Substitutions in a nanobody against a DUF309 protein

The starting design is a 118-residue nanobody (VHH), and it has no reliably modelled position on its target, a DUF309 domain-containing protein from Planctomycetota. Every structure and binding outcome here is a computational prediction, and none comes from an assay.

Target sequence: MPEDPRYLHGISLFNEQYFFDAHDSWEDLWADTRDGDRQFYQALINAAVALYHWRNDNKKGARHVYSYFTERAPRYPSWHHGLNLGKLRDEMAALFARLEADVFEAAAVPKLETEGLEIPEAKPHEEM

Starting nanobody sequence: EVQLVESGGGLVQPGGSLRLSCTASGMISGILEMGWYRQAPGNQRELAATIDFGGITNYADSVKGRFTISRDKNTVYLQMNSLKPEDTAVYYCHLRLRVGVVDSADYWGQGTQVTVSS

Here is the predicted structure of the unmutated complex.
């Protein structure tokens, strides 16, 4: 029943807004995944990458990657692998509805809600 | 140290195809973007195609529909179809590498010549 450490670490990184590192952790897991959760991890990657692009003043890239998230995330239940994907979907939709008009604000970024998971400390690759 | 090794250039007739590849090696901390820029004699270096870590591609208008960029780990490929004489240029591999949490650095290959001539 324990989740993969890369999944859990990506959640921690995402919630501290280390979006590239979150993507990297989940992409490593995604590369090893051959089952129906492959697209679930990819949806989480899409969320992180879309937010990364918005923060770096690339609204076109952000919109493009967000469209992949909207395609993939609805394929899964609202709660999946101890993560409230439904809440993430709703919060991302509300946020990205204002993409063209708004400047990126860290306070508006969703936090991933989890249940029954032991979330590790975020350790981004700053030293690299 | 980061090194970019390019291959695939050459001489081809109009309408032909070439596939460029470029592999990044050394201390690769995180690839933000890879791609190809080209420079014809007497011109400035211009973007041909890029692909970022999220899979977002960007193409010059002059190559859309004819060139396809793709990436597998540290290697980027440029499939060039329906080549025209105006595609003649030196093609430079480009890498934008993550440095620390917020910074990046750009690296360039030595360039590979593509010549489209009858």
């Amino acid at each position: 029943m324990p989740e993969d450490p890369r999944y859990l670490h990506g959640i921690s990184l995402f919630n501290e807004q280390y979006f590239f590192d979150a993507h990297d952790s989940w992409e490593d897991l995604w590369a090893d995944t051959r089952d129906g959760d492959r697209q679930f991890y990819q949806a989480l990657i899409n969320a992180a990458v879309a937010l990364y692009h918005w923060r770096n003043d690339n609204k076109k890239g952000a919109r493009h990657v967000y469209s992949y998230f909207t395609e993939r995330a609805p394929r899964y239940p609202s709660w999946h692998h101890g993560l409230n994907l439904g809440k993430l979907r709703d919060e991302m939709a509300a946020l990205f509805a204002r993409l063209e008009a708004d400047v990126f604000e860290a306070a508006a970024v969703p936090k991933l809600e989890t249940e029954g998971l032991e979330i590790p400390e975020a350790k981004p690759h700053e030293e690299m | 140290e980061v090194q970019l090794v390019e291959s695939g250039g050459g001489l081809v007739q109009p309408g032909g195809s070439l596939r460029l590849s470029c592999t990044a090696s050394g201390m690769i901390s995180g690839i933000l973007e890879m791609g190809w820029y080209r420079q014809a004699p007497g011109n400035q270096r211009e973007l041909a195609a890029t692909i970022d870590f999220g899979g977002i591609t960007n193409y010059a208008d002059s190559v859309k529909g004819r060139f396809t960029i793709s990436r597998d780990k540290n290697t980027v490929y440029l499939q060039m179809n329906s080549l025209k004489p105006e595609d003649t240029a030196v093609y430079y591999c480009h890498l934008r590498l993550r440095v620390g949490v917020v910074d990046s650095a750009d690296y360039w290959g030595q360039g590979t010549q593509v010549t489209v001539s009858s």

Numbering runs sequentially along each chain and follows no antibody scheme. Substitutions are always in the binder, whose three binding loops are CDR1, CDR2 and CDR3. Each variant is compared with the parent sequence, meaning the best design so far.

With G30S and L32I in CDR1, does the variant hold onto the target as well as before?

Prediction: No, it holds on less well. Serine restricts a flexible glycine position, and isoleucine moves a branch nearer the backbone. Neither design docks convincingly, so contacts cannot explain the decline. The parent sequence stays.

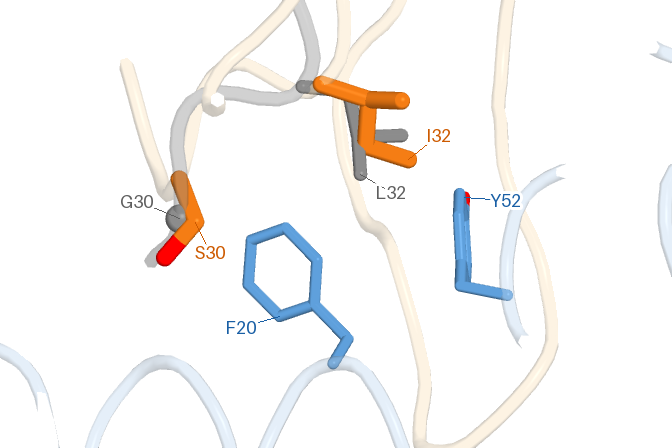
G30S and L32I with target F20 and Y52, showing old side chains in gray, new ones in orange and target residues in blue. In every panel, a dashed line is a polar contact in that particular model; the text goes by what most predictions agree on, which may be fewer bonds.

With S29R and L32P, both in CDR1, does the binder become less sticky toward the target?

Prediction: Yes, less sticky. Arginine adds a long, positive side chain and proline constrains the backbone. The binder's position remains uncertain, leaving the cause unknown, and both are dropped.

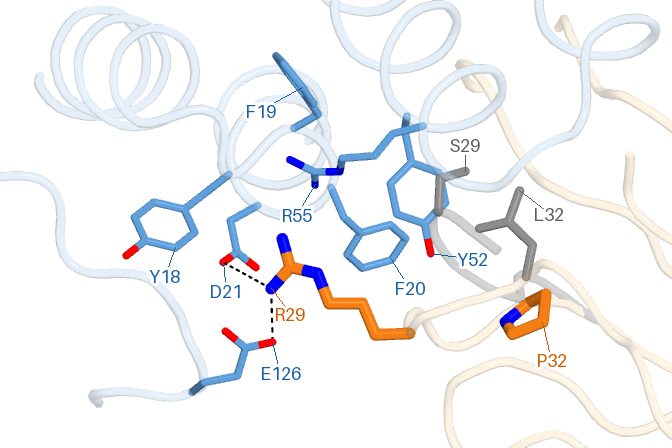
S29R and L32P with target F20, D21 and Y52, the old binder overlaid on the new pose.

How would L32R in CDR1 and R98G in CDR3 change the interaction?

Prediction: They would weaken it. One loop trades a hydrophobic side chain for a charged one while the other loses a charge. There are no dependable contacts to interpret, and neither is kept.

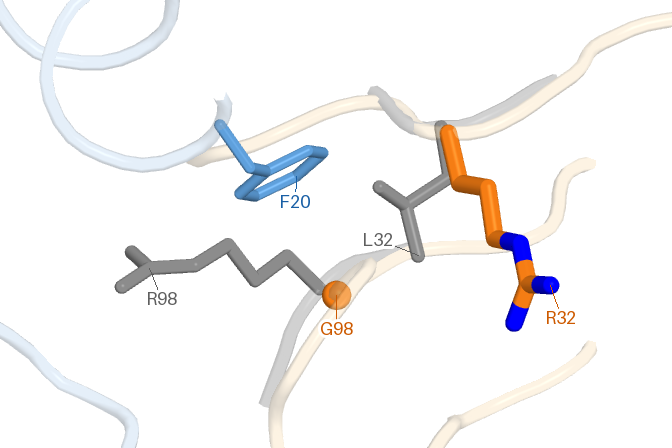
L32R and R98G with target F20, the old binder overlaid on the new pose.

Does the variant with I31V in CDR1 and D52N in CDR2 keep its grip?

Prediction: No, it grips less well. These conservative changes remove one carbon and one negative charge, respectively. No clear pose emerges to account for the result, and the parent sequence stands.

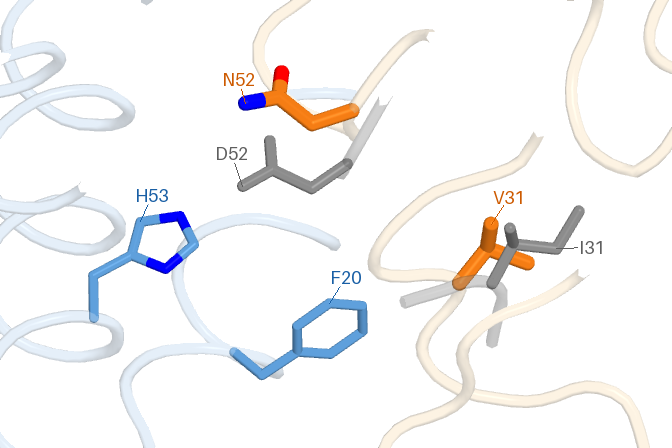
I31V and D52N with target F20 and H53.

Do S29N in CDR1 and G54L in CDR2 make the binder less sticky?

Prediction: Yes, it becomes less sticky. Both enlarge small residues, one with an amide and the other with a hydrophobic branch. Without a settled pose, neither can be singled out, and both are discarded.

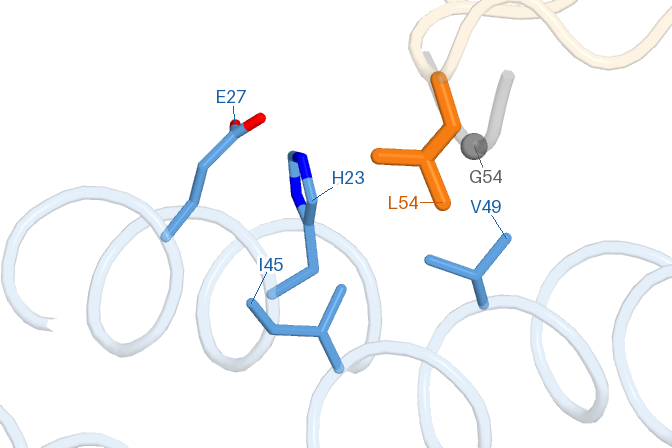
G54L with target H23, E27, I45 and V49.

What would S29A in CDR1 and V101P in CDR3 do to the interaction?

Prediction: They would weaken it. Alanine removes a hydroxyl, and proline removes a backbone hydrogen-bond donor. Docking is still too uncertain to offer a reason, and the pair is left behind.

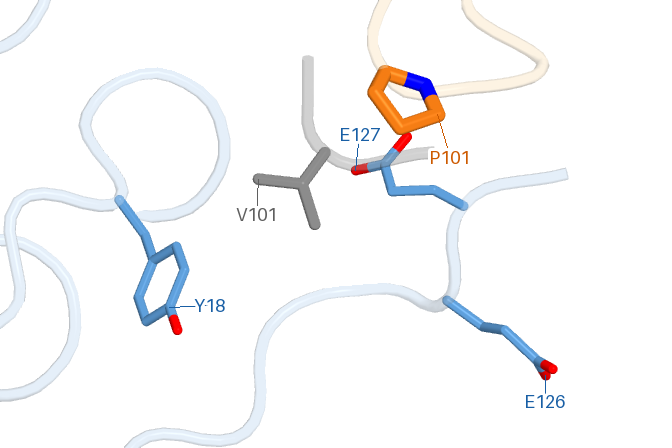
V101P with target Y18, E126 and E127.

With G100R and V101I in CDR3, does the variant hold on as well as the parent sequence?

Prediction: No, its hold is poorer. The loop gains bulk and a positive charge, but no reliable interface forms to show what either does. Neither carries forward.

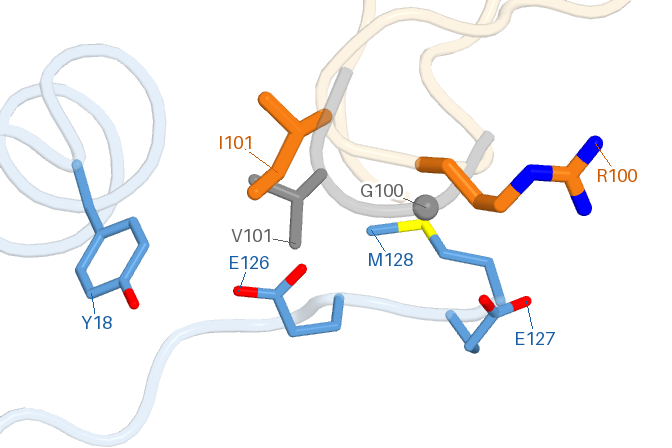
G100R and V101I with target Y18, E126, E127 and M128.

Does stickiness fall with F53Y in CDR2 and R98I in CDR3?

Prediction: Yes, it falls. An aromatic ring gains a hydroxyl, and a charged side chain turns hydrophobic. The placement stays unresolved, as does the cause, so the starting design remains the parent sequence.

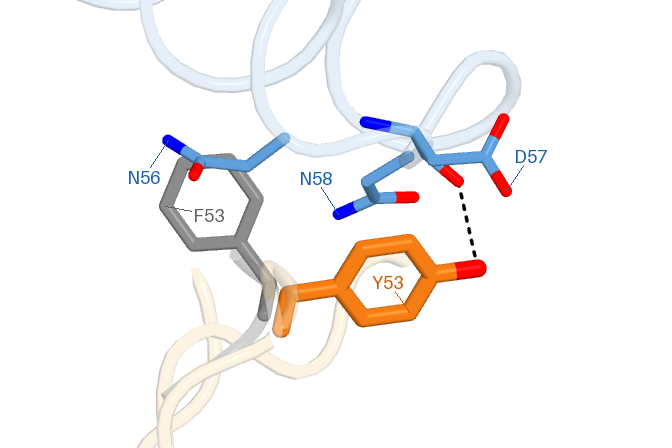
F53Y with target N56, D57 and N58, the old binder overlaid on the new pose.

How would V101L alone, in CDR3, change the interaction?

Prediction: It would strengthen it. The binder now takes a defined position, with L101 resting against target Y18 and P124. Leucine reaches farther than valine, and its nonpolar tip plausibly suits those two rings. This variant becomes the parent sequence.

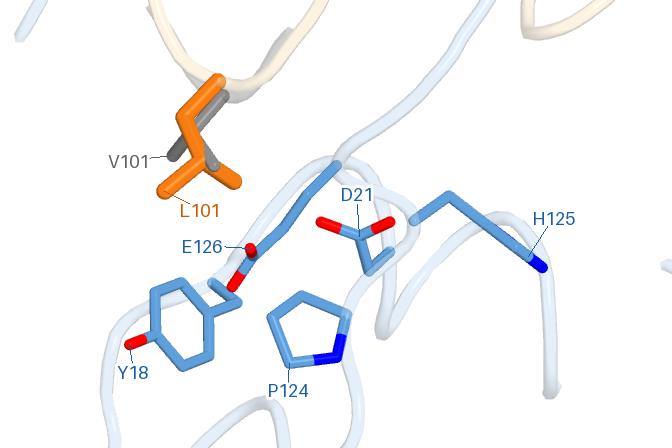
V101L with target Y18, D21 and P124.

With G30P in CDR1 and G100D in CDR3, does the binder hold on as well as before?

Prediction: No, it holds on far less well. In the parent sequence, G30 only grazes target F20, and G100 has no consistent partner. The variant loses its defined pose. The loops may need glycine's flexibility, though the two effects cannot be separated. Both glycines stay.

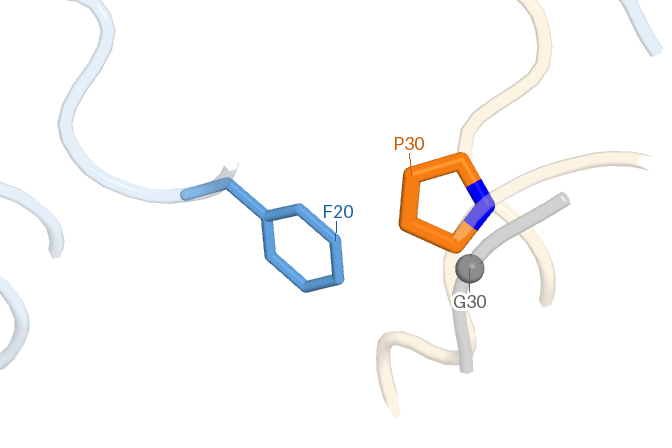
G30P with target F20, the variant overlaid on the earlier pose.

With G30Y alone, does the binder become less sticky?

Prediction: Yes, much less sticky. A large ring replaces the CDR1 glycine that brushes target F20, and the docking becomes unreliable. Since variants carrying serine or proline here also fare worse, the position may need glycine's small size or backbone freedom. G30 is retained.

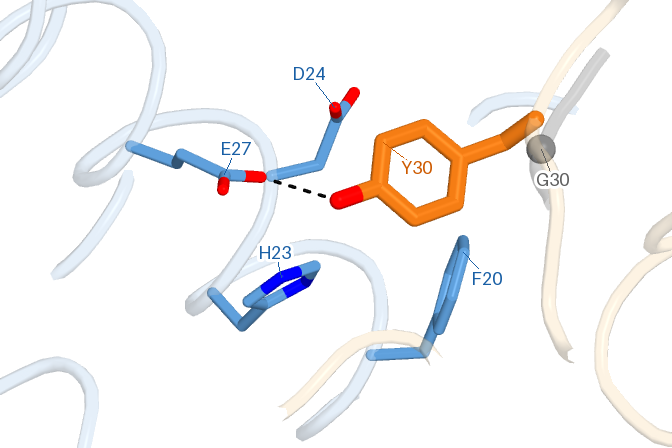
G30Y with target F20, H23, D24 and E27.

How would F53L in CDR2 affect the interaction?

Prediction: It would weaken it. Binder F53 nestles among target F20, H23, V49 and Y52, whereas the leucine variant has no dependable placement. Leucine is still hydrophobic, so this largely aromatic patch probably favors phenylalanine's broad, flat ring. F53 stays.

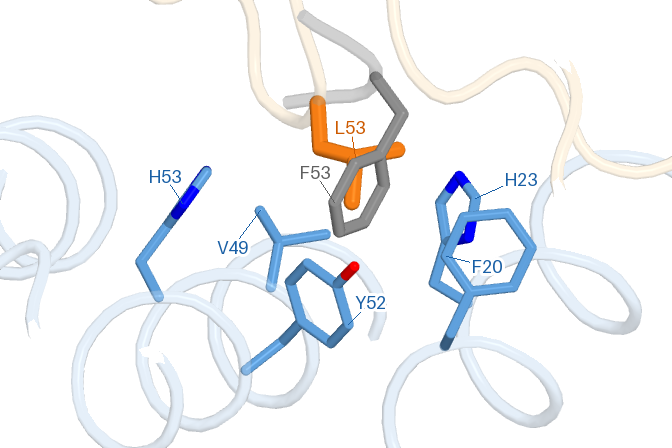
F53L with target F20, H23, V49 and Y52.

Does the G54E variant still hold onto the target as well?

Prediction: No, its hold is far weaker. This CDR2 glycine lightly touches target V49, and with glutamate the binder no longer settles in place. Because the earlier leucine-bearing variant also declines, crowding or lost backbone freedom seems a likelier shared cause than charge. The substitution is dropped.

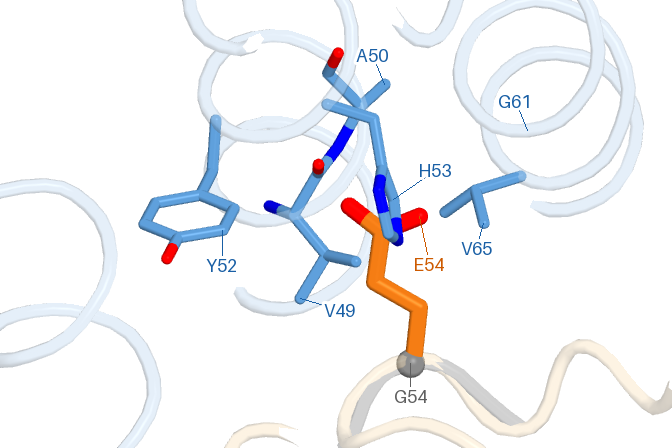
G54E with target V49, Y52 and H53, the variant overlaid on the earlier pose.

Do V99Y and L101I in CDR3 reduce stickiness?

Prediction: Yes, they reduce it. Binder V99 has no stable contact, while L101 lies against target Y18 and P124, and the variant loses this well-defined arrangement. Isoleucine branches near the backbone, as valine does, and may fit there less well, but the added tyrosine could also be responsible. Neither is adopted.

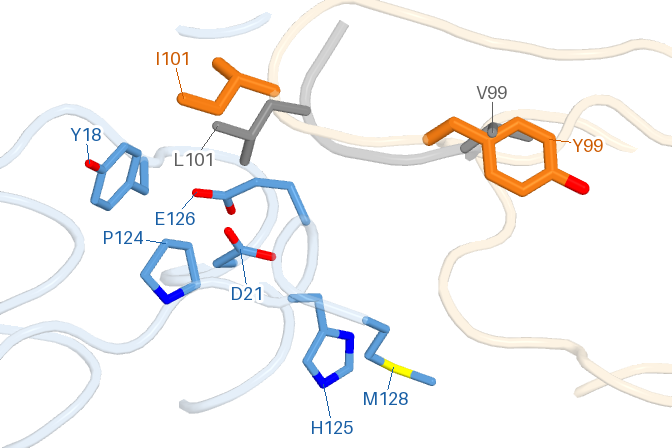
V99Y and L101I with target Y18, D21 and P124.

How would N58E in CDR2 and V102Y in CDR3 change the interaction?

Prediction: They would strengthen it. Neither original residue has a lasting contact. Now binder E58 forms a salt bridge with target K60, while Y102 lies against target Y52 and R55 and hydrogen-bonds to the backbone of target Q17. The pose shifts, also bringing binder L32 onto target Y52 and binder I56 onto target Y68. Complementary charges and a broad ring with a polar tip could both contribute. The pair joins V101L in the parent sequence.

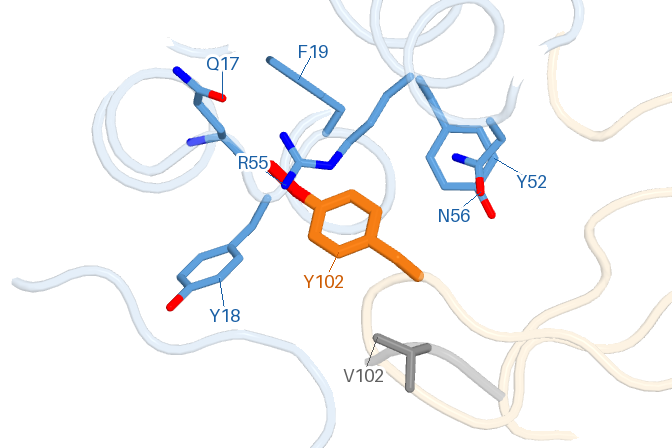
V102Y with target Q17, Y52 and R55.

With F53R and E58G in CDR2, does the variant keep its hold?

Prediction: No, it holds on much less well. In the parent sequence, F53 fills the patch of target F20, H23, V49 and Y52 and makes a backbone hydrogen bond to target H23, while E58 pairs with target K60. The variant has no trustworthy pose. Losing the ring, the salt bridge or both could explain this, and both substitutions are discarded.

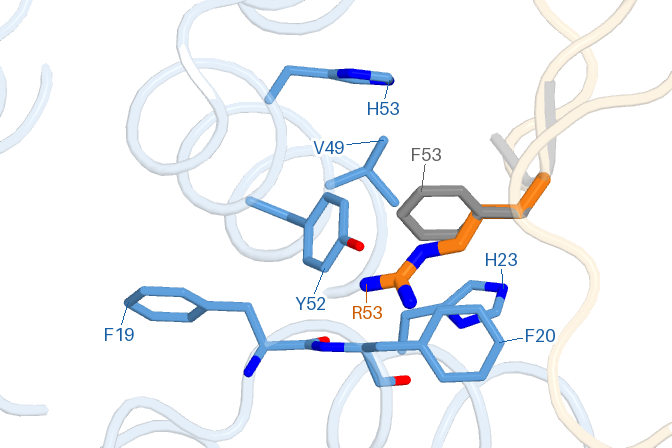
F53R with target F20, H23, V49 and Y52, the variant overlaid on the earlier pose.

With L32I in CDR1 and D52H in CDR2, does the binder become less sticky?

Prediction: No, it becomes much stickier. Binder I32 meets target F20 and Y52, as leucine does. Binder H52 keeps aspartate's hydrogen bond and packing with target H53 and also reaches target V65, perhaps because its ring offers more surface while remaining polar.

The pose shifts again. Binder E33 gains packing with target H53 and a hydrogen bond to target N58, and the backbone of binder T57 bonds to target H64. Meanwhile, binder I56 leaves target H64, and Y102 gives up target Q17 and Y52. Neither substitution is tested alone, so the credit belongs to the pair, and both enter the parent sequence. L32I also appears in a weaker variant with G30S, a reminder that context matters.

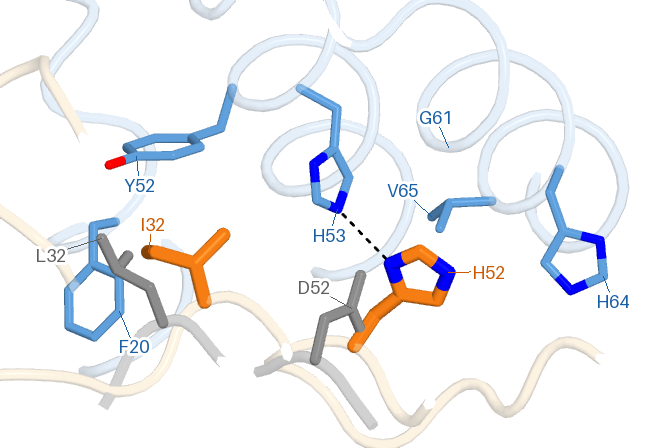
L32I and D52H with target F20, Y52, H53 and V65.

What would G54H in CDR2 do to the interaction?

Prediction: It would weaken it greatly. Glycine only skims target H23, E27 and I45, whereas histidine hydrogen-bonds to target E27 and presses against target E27, W30 and I45. Binder F53 gains contact with target H53 as binder E33 loses it. The added contacts do not explain the decline, although strain from replacing glycine would fit the leucine and glutamate variants too. G54 stays.

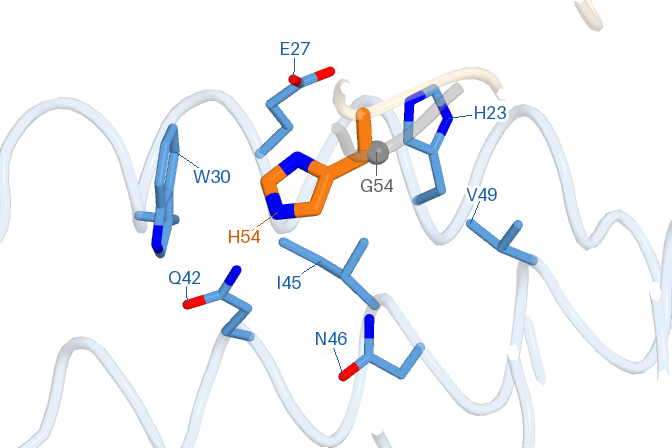
G54H with target E27, W30 and I45.

The best design overall carries L32I, D52H, N58E, V101L and V102Y. It is predicted to bind far better than the starting design, with moderate confidence in the modelled interface.

Final nanobody sequence: EVQLVESGGGLVQPGGSLRLSCTASGMISGIIEMGWYRQAPGNQRELAATIHFGGITEYADSVKGRFTISRDKNTVYLQMNSLKPEDTAVYYCHLRLRVGLYDSADYWGQGTQVTVSS

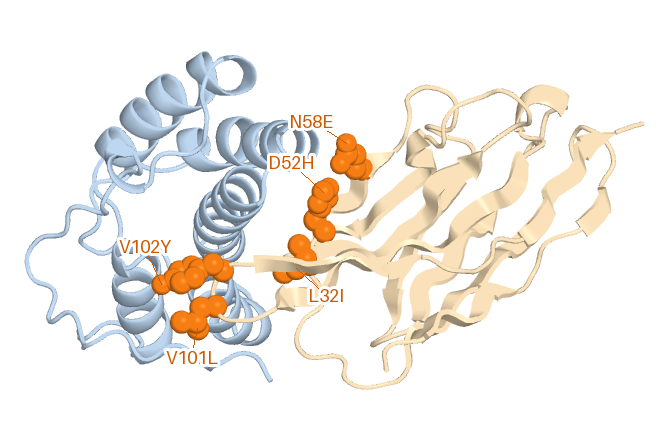
The final complex, with the target pale blue, the binder pale orange and side chains that differ from the start as orange spheres.

The predictions favor a binder that covers the target's aromatic, largely helical surface with well-fitted nonpolar side chains. That means phenylalanine at binder 53 against target F20, H23, V49 and Y52, a branched hydrophobic residue at 32 against target F20 and Y52, and leucine at 101 against target Y18 and P124. Binder I56 extends this packing to target V65 and Y68, and binder M27 touches target M128.

Rings that can hydrogen-bond appear to suit binder positions 52 and 102, though each arrives with a second substitution. In the final model, H52 engages target H53 and V65, and Y102 rests on target Y18 and R55 with a backbone hydrogen bond to target N56. Polar contacts complete the interface: binder R98 forms a salt bridge with target D21, binder E33 bonds to target N58, binder S104 to target N56, and the backbones of binder T57 and D103 to target H64 and Y52, respectively. Binder E58 ends up against target H64, so its earlier salt bridge may not be essential.

The predictions argue against replacing the glycines at binder 30 and 54 or giving up the phenylalanine at 53. They also caution against judging a substitution by added contacts alone, since a side chain can touch more of this target and still weaken the expected binding.